The target was the growth arrest and DNA damage-inducible protein GADD45 alpha-like, from Cecidomyiini.

Target sequence: MVATNYLSEAKKPMVSIGHKIRAALWCAQVERRLIIGLNEAVKMLSKAPNNSLFCILAPANGDTSTHIQEVLLEAYCYENDIYIIKVDAAEKLTRILGTRRPESCCLIQKSVINAADITAIEGELIDYCEEIWNEPNETPIDLP

Starting nanobody, numbered sequentially along the chain: EVQLVESGGGLVQAGGSLRLSCVASGITSGLYGMAWYRQPPGNERDWVATISRFKPRYADSVKGRFTVSRDNAKNTLYLQMNSLEPEDTATYYCWDQRRKIWGQGTLVTVSS

Modelled complex:
């Protein structure tokens, strides 16, 4: 089967960023590269922040402790070149992850199999993240 | 505190080449999400190229002629400019997109 590079062909239909996030999450899950949960993400980043590539963050109805952990998480990401992707709903993220408990956060770790390489989908997400750094708004991404 | 200092500008004849450097001080992470802009005399600042963690991106007017690269050990971003045209005459600026910091600029003049 010839794998097509959808981004290299003129006038191809655009796959939404939300679908690309789902694809990246699924790929990372199969490869056991996900850290799921806000507390678990904060703990991982405090120990080994260089292993993470993306932080997917959904709104949470949490107390002050949850808010403090979210602030800490974002600071770790900023300091360690981890791309934060804000998504629209924790329930949608939970469904994509397939977890029983509601989840508002997960980390996508770097691939160990492709040591220096970033997957094509992950590269598209990086391009998106870096492009929105020039934009003033931060509208959460609609997950499917 | 992060500071960006460009260098390598000068006068060059059309068809020639120049290599610009942007030394970033105070950065403790990789050189990602940084860009080159240029401001032609009397005009607005235009995007030229972005160095990304994944793939570099280029304005249509410079594709195939300009190449961005980075040396993280030296905290330096480069812009290799080949096949220069008089329309490339501008002050070239290094831009850190995450930190919203501009360099001081380096002047490139391309003569006929």

All structures, and all verdicts on whether a swap helped, hurt or left binding alone, were computed rather than measured.

The first mutant carried S52T in the binder's CDR2, where Ser52 had made a hydrogen bond to the target's Glu130. It scored far below the starting design, which remained the incumbent. The model could not place the mutant reliably on the target, so there were no new contacts to inspect. Threonine keeps the hydroxyl but adds a methyl group beside it, which suggested that this position had little room for a branched side chain.

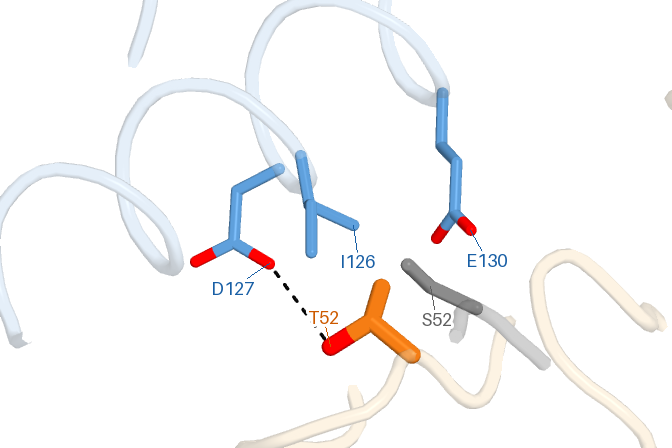
S52T is shown beside the target's Ile126, Asp127 and Glu130, with the old side chain in gray, the new one in orange and target residues in blue. Dashes in these pictures mark polar contacts in a single prediction; the discussion ignores those that don't recur across predictions.

The next mutant combined F54R in CDR2 with K100I in CDR3. The binder's Phe54 had rested against the target's Ile118 and Gly123, while its Lys100 had hydrogen-bonded to the target backbone at Trp133. Predicted binding was greatly reduced, and no dependable complex emerged. Arginine would have brought a charge to a nonpolar contact, and isoleucine has no side-chain donor to replace the lysine amine. Either swap could have been responsible.

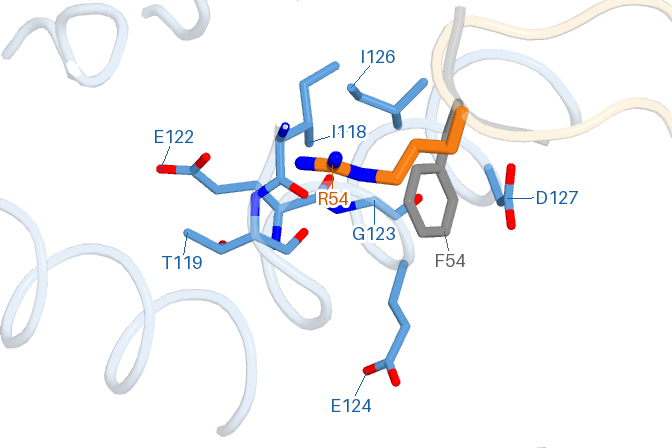
F54R is laid onto the earlier design's pose, near the target's Ile118, Gly123, Ile126 and Asp127.

R57Y replaced a CDR2 arginine that had formed a salt bridge with the target's Asp127. This mutant came out far behind the incumbent in the prediction, with its position on the target unresolved. Tyrosine can donate a hydrogen bond, but it is neutral and much less flexible than arginine. Because this target helix presented Asp127, Glu130 and Glu131 to the binder, losing the positive charge was a plausible cause.

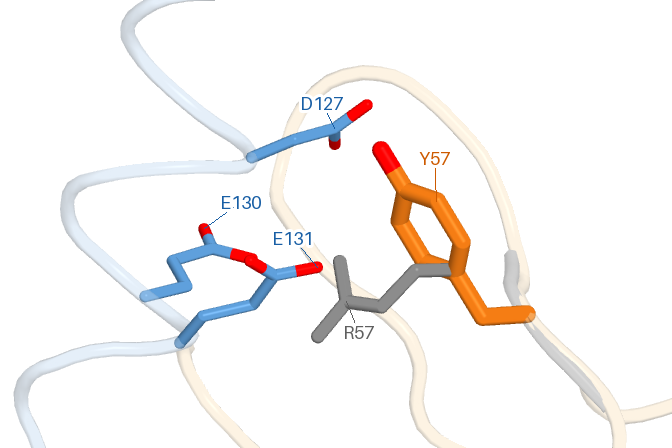
R57Y appears with the target's Asp127, Glu130 and Glu131.

With S52N, an amide took the place of the binder hydroxyl that had bonded to the target's Glu130. The swap was predicted to destabilize the complex severely, and it yielded no trustworthy pose. Asparagine and threonine can both form hydrogen bonds, so that ability alone was evidently insufficient. The simplest reading of the two results was that serine fitted because it was small.

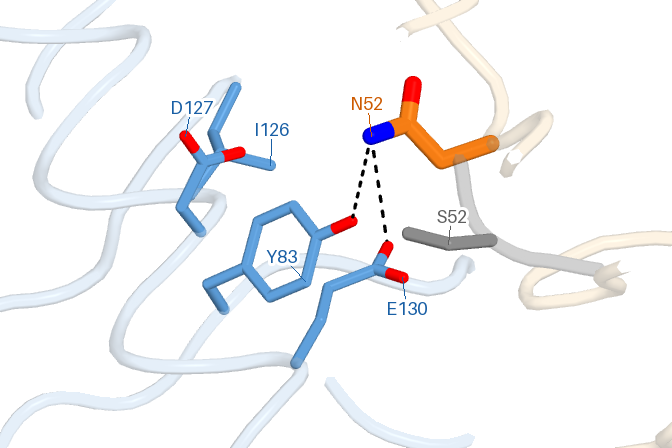
S52N is drawn among the target's Tyr83, Ile126, Asp127 and Glu130.

F54R was then paired with R98Y. The binder's Phe54 had lain against the target's Ile118 and Gly123. In CDR3, Arg98 had engaged the target through a hydrogen bond to the Tyr78 backbone, a salt bridge with Asp81 and packing against Trp133. By the model, this mutant was much less likely to bind than the incumbent. No settled arrangement was found, and the blame could not be divided between the loss of the aromatic ring in CDR2 and the loss of the charge in CDR3.

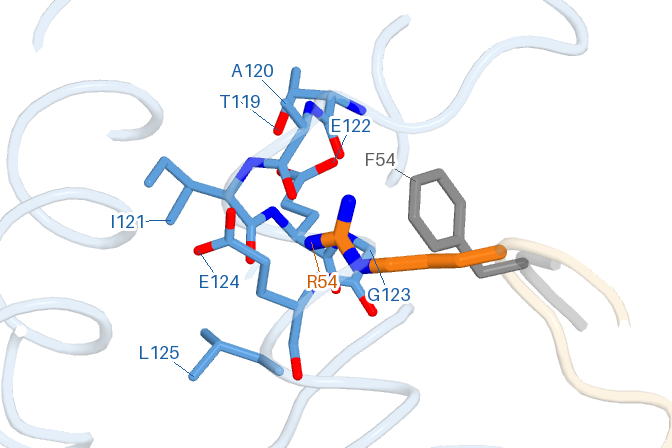
F54R is superimposed on the earlier design's pose, alongside the target stretch from Thr119 to Leu125.

Another mutant joined Y32N in CDR1 to R53G in CDR2. The binder's Tyr32 had leaned on the target's Asp81. Its Arg53 had hydrogen-bonded to the backbone of that aspartate, touched the target's Tyr83 and used its own backbone to bond to the target's Glu130, although it sat near the like charge of the target's Lys110. The pair scored far below the incumbent and could not be positioned with any certainty. Any relief from charge repulsion was probably outweighed by the removal of two large contacting side chains, and glycine may also have loosened the loop.

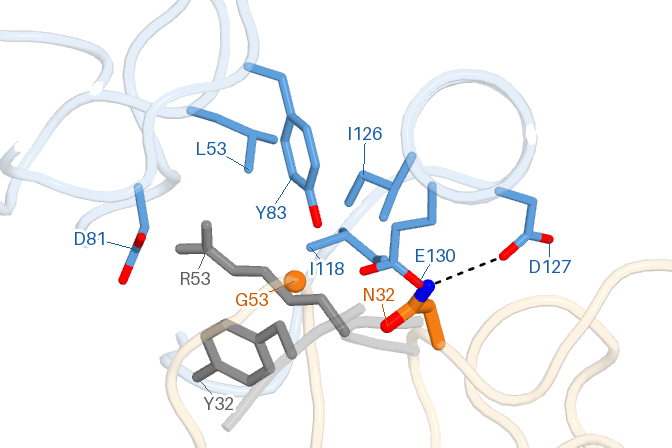
R53G and Y32N are shown with target residues including Asp81, Tyr83, Ile126 and Glu130.

F54G, tried alone, removed the binder ring that had covered the target's Ile118 and Gly123. Predicted binding fell steeply, and the model offered no credible complex. Unlike the mutants containing F54R, this one isolated the position. The ring probably supplied useful nonpolar packing, since a helical glycine such as the target's Gly123 leaves a flat spot that a large side chain can approach closely. Added flexibility in CDR2 may also have contributed.

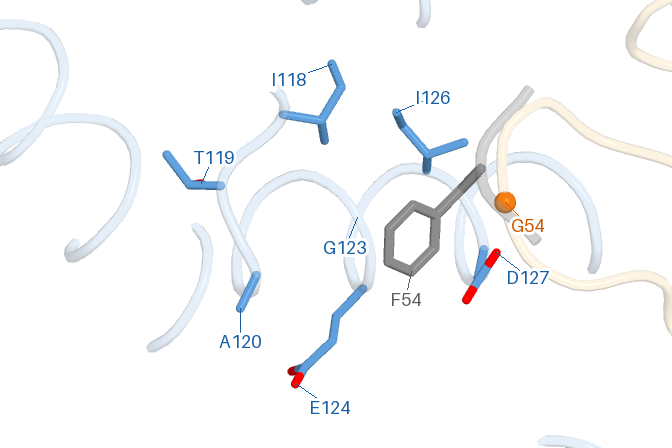
F54G faces the target's Ile118, Gly123, Ile126 and Asp127.

R57K and R98K exchanged two binder arginines for lysines. Arg57 had paired with the target's Asp127, and Arg98 had contacted the target's Tyr78 backbone, Asp81 and Trp133. The mutant came out ahead in the prediction and became the incumbent, carrying both swaps forward. Lys57 lay against the target's Asp127 and formed its salt bridge with Glu131 instead. Lys98 kept the bond to the target's Tyr78 backbone and nestled against Tyr78 and Trp133, though it showed no salt bridge to Asp81 in this model. Both swaps preserved a positive charge facing an acidic surface, and the slimmer side chains may have fitted more easily, but neither could be credited separately.

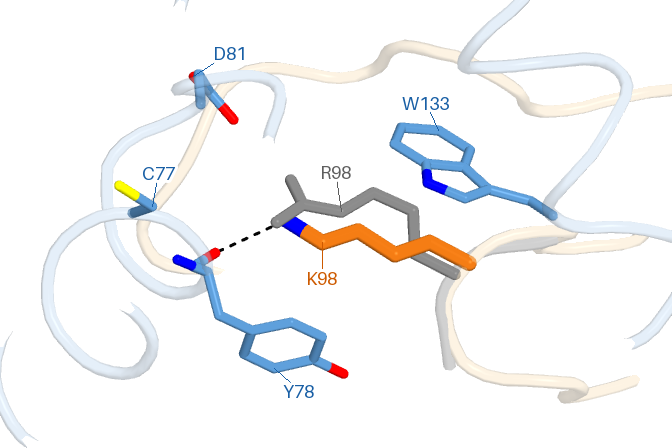
R98K sits among the target's Cys77, Tyr78, Asp81 and Trp133.

On this background came G33L and F54S. The binder's Gly33, in CDR1, had only grazed the target's Glu130 and Trp133, while its Phe54 had still met the target's Ile118 and Gly123. Together the swaps were predicted to be strongly destabilizing, and the binding geometry was left undefined. Serine could hardly replace the ring's nonpolar surface, in line with F54G. Leucine might also have crowded the target helix, but its own effect was not isolated.

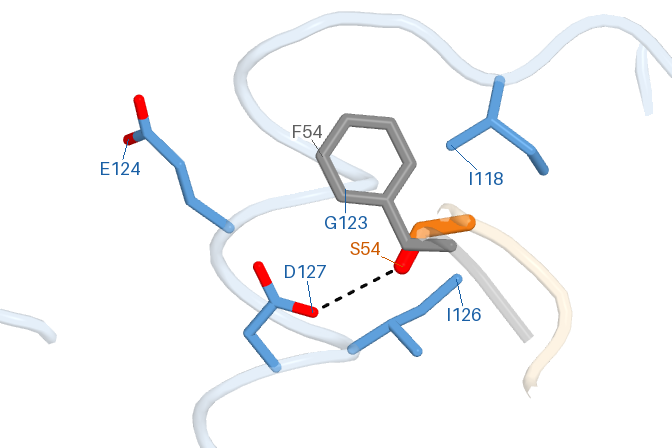
F54S is seen next to the target's Ile118, Gly123, Glu124, Ile126 and Asp127.

R53E was tested together with R99K. In the incumbent, Arg53 had packed against the target's Tyr83 and Ile126, kept its hydrogen bonds to the Asp81 backbone and Glu130, and remained near the target's Lys110. Arg99 in CDR3 had merely brushed the target's Tyr78. The mutant fell far behind in the prediction and gave no reliable contacts. Although glutamate might have complemented the target's Lys110, it would also have put a negative charge near the target's Asp81 and Glu130 and shortened the side chain. That made R53E the likelier culprit, without clearing the milder R99K.

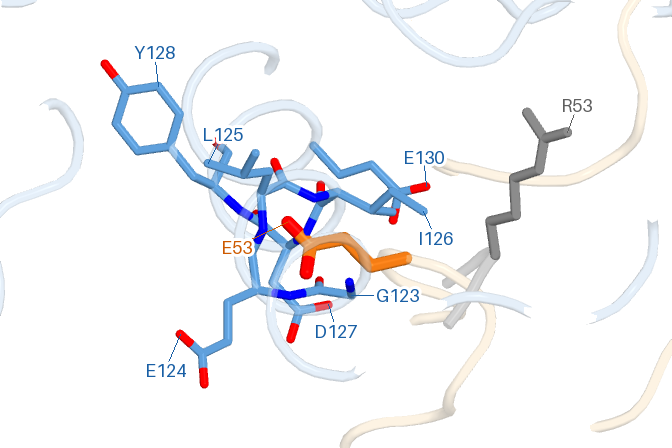
R53E is laid onto the earlier design's pose, with target residues including Glu124, Ile126, Asp127 and Glu130.

S29E and Y32N both altered CDR1 where it met the target's Asp81, to which the binder's Ser29 had given a hydrogen bond and its Tyr32 a packing contact. The model rated this mutant much less likely to bind and found no convincing placement for it. Glutamate could have repelled the aspartate, while asparagine lacked the broad surface of the tyrosine ring. Y32N again came with another swap, so its share of the loss stayed uncertain.

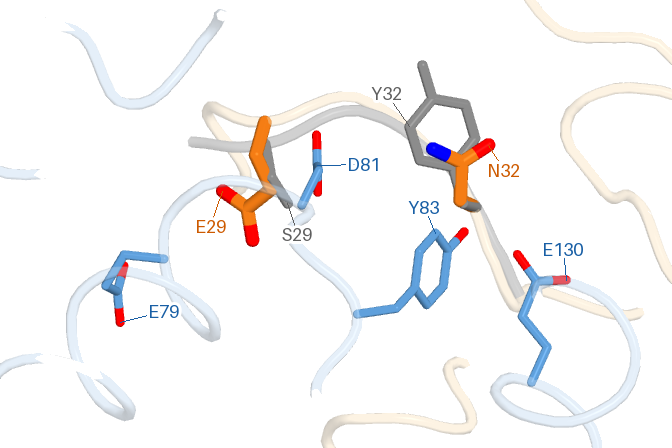
Y32N and S29E are overlaid on the earlier design's pose, beside the target's Glu79, Asp81, Tyr83 and Glu130.

The following mutant carried Y32T and S52R. The binder's Tyr32 had touched the target's Asp81, and in this incumbent its Ser52 had hydrogen-bonded to the target's Asp127 as well as Glu130. Predicted binding was sharply reduced, with no well-defined complex. Arginine might seem suited to those carboxylates, but the result matched the earlier signs that the serine's site could not accommodate anything larger. Removal of the tyrosine ring may have added to the cost.

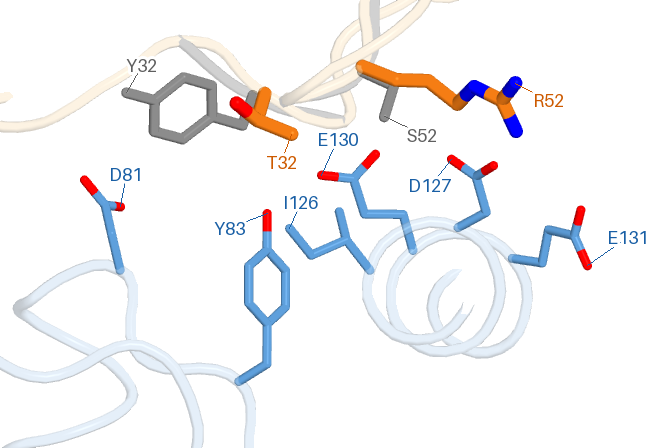
S52R and Y32T are displayed with the target's Asp81, Tyr83, Asp127, Glu130 and Glu131.

K57R restored the original CDR2 arginine, and Q97G accompanied it in CDR3. The binder's Lys57 had contacted the target's Asp127 and Glu131, while its Gln97 had bonded to the target's Glu130 backbone and pressed against Trp133 and Asn134. This mutant scored above the incumbent and replaced it, leaving Q97G and R98K as the differences from the start.

The binder shifted on the target. Arg57 packed against the target's Glu131, formed a salt bridge with it and reached the backbone of the target's Ala10 with a hydrogen bond, whereas Gly97 made only glancing contact. The backbone of the binder's Gly33 gained a hydrogen bond to the target's Glu130, and its Ser52 traded a bond to that glutamate for packing against it and Asp127. In CDR1, Gly30 and Tyr32 lost their contacts with the target's Asp81. Removing the glutamine side chain may have let the binder settle differently against the helix, although neither swap was tested alone.

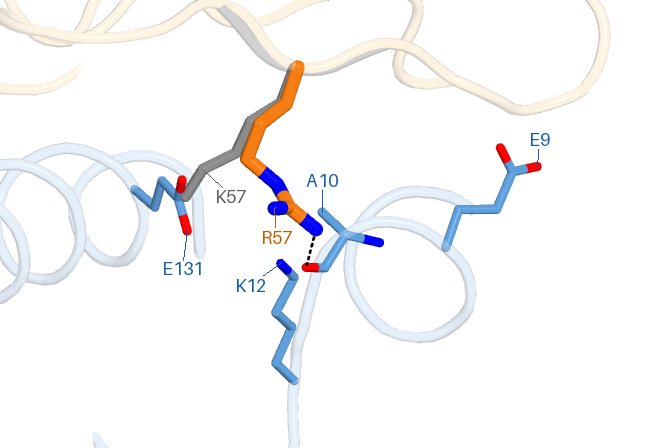
K57R is shown with the old binder laid onto the new pose, near the target's Glu9, Ala10, Lys12 and Glu131.

K98Y changed the CDR3 lysine that, in the shifted pose, had bonded to the target's Tyr78 backbone, lain against Tyr78 and Trp133 and formed a salt bridge with Asp81. The swap was predicted to destabilize the complex greatly, and the incumbent stood. No usable pose resulted. Aromatic neighbors were evidently not enough to favor tyrosine here. Since both arginine and lysine had been accommodated, the site appeared to prefer a flexible chain with a positive tip.

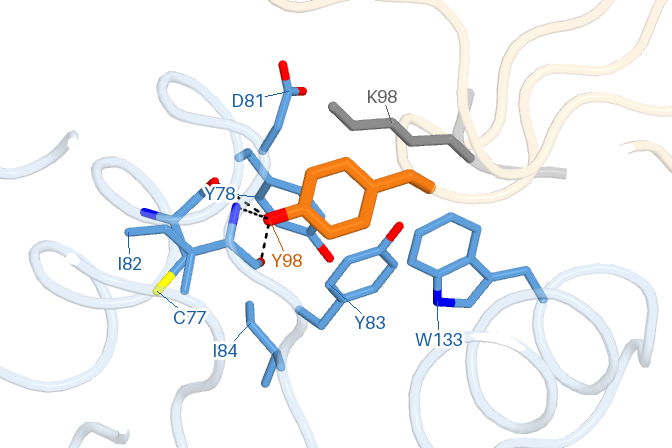
K98Y is surrounded by target residues including Tyr78, Asp81, Tyr83 and Trp133.

P56T replaced a CDR2 proline that had made no consistent contact with the target. Predicted binding was greatly improved, and the mutant became the incumbent. Thr56 had no lasting target contact either. Nearby, the backbone of the binder's Arg53 gained a hydrogen bond to the target's Asp127, while its Arg57 lost packing against the target's Glu131 but kept the salt bridge. These small changes did not by themselves explain so large a gain. Releasing proline's backbone constraint may have allowed the loop to fit the helix better.

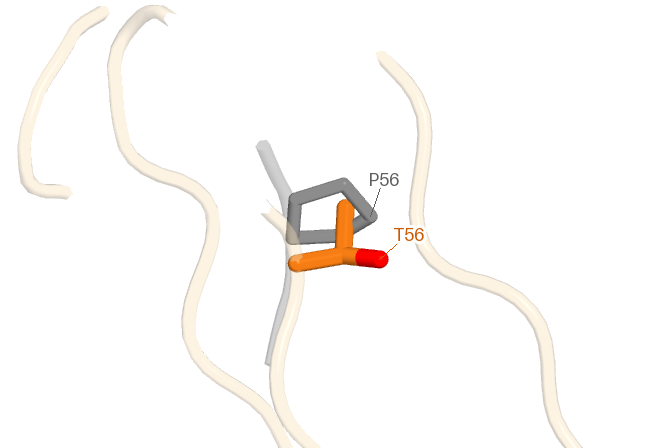
P56T is shown alone, with no target residue close enough to be drawn.

That mutant was the best design overall. It carried P56T, Q97G and R98K, scored far above the starting nanobody and had a confidently predicted interface.

Final sequence: EVQLVESGGGLVQAGGSLRLSCVASGITSGLYGMAWYRQPPGNERDWVATISRFKTRYADSVKGRFTVSRDNAKNTLYLQMNSLEPEDTATYYCWDGKRKIWGQGTLVTVSS

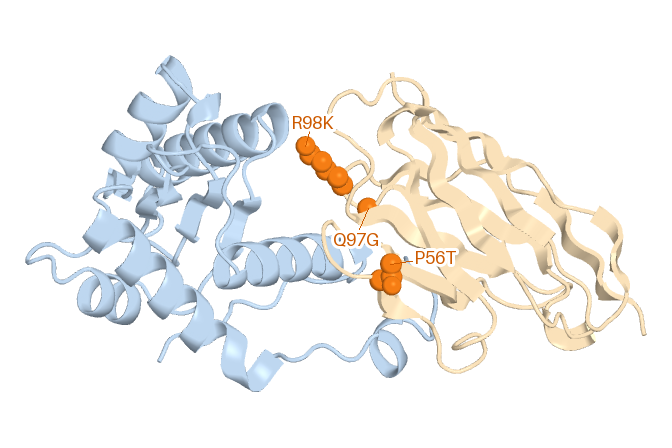
The whole final complex is shown with the target in pale blue, the binder in pale orange and the side chains that differ from the start as orange spheres.

The predictions favored a binder whose CDR2 lay closely along the target's acidic helix from Gly123 to Glu131. In that loop they preferred a small serine at 52, a long arginine at 53 reaching the target's Tyr83 and Ile126, a nonpolar ring at 54 over the target's Gly123 and Ile126, and a positive side chain at 57 for the target's Glu131. Threonine was preferred to proline at 56, despite lying off the interface. Backbone hydrogen bonds from binder residues 33, 53 and 54 to the target's Asp127 or Glu130 completed this part of the fit.

In CDR3, the favored design had a flexible cation at 98 against the target's Tyr78, Asp81 and Trp133, with glycine accepted at 97. The binder's Trp95 bonded to the target's Asn134, and its Lys100 to the target's Trp133 backbone. Framework residues Tyr37, Trp47 and Asp60 met the target's N-terminal segment but were never varied.

The clearest things to avoid in the binder, by the model, were enlarging Ser52, stripping the ring from Phe54 and replacing the positive charge at 57 or 98 with tyrosine. Glutamate at 29 or 53 and smaller residues at 32 also looked unfavorable, though that evidence came only from paired swaps.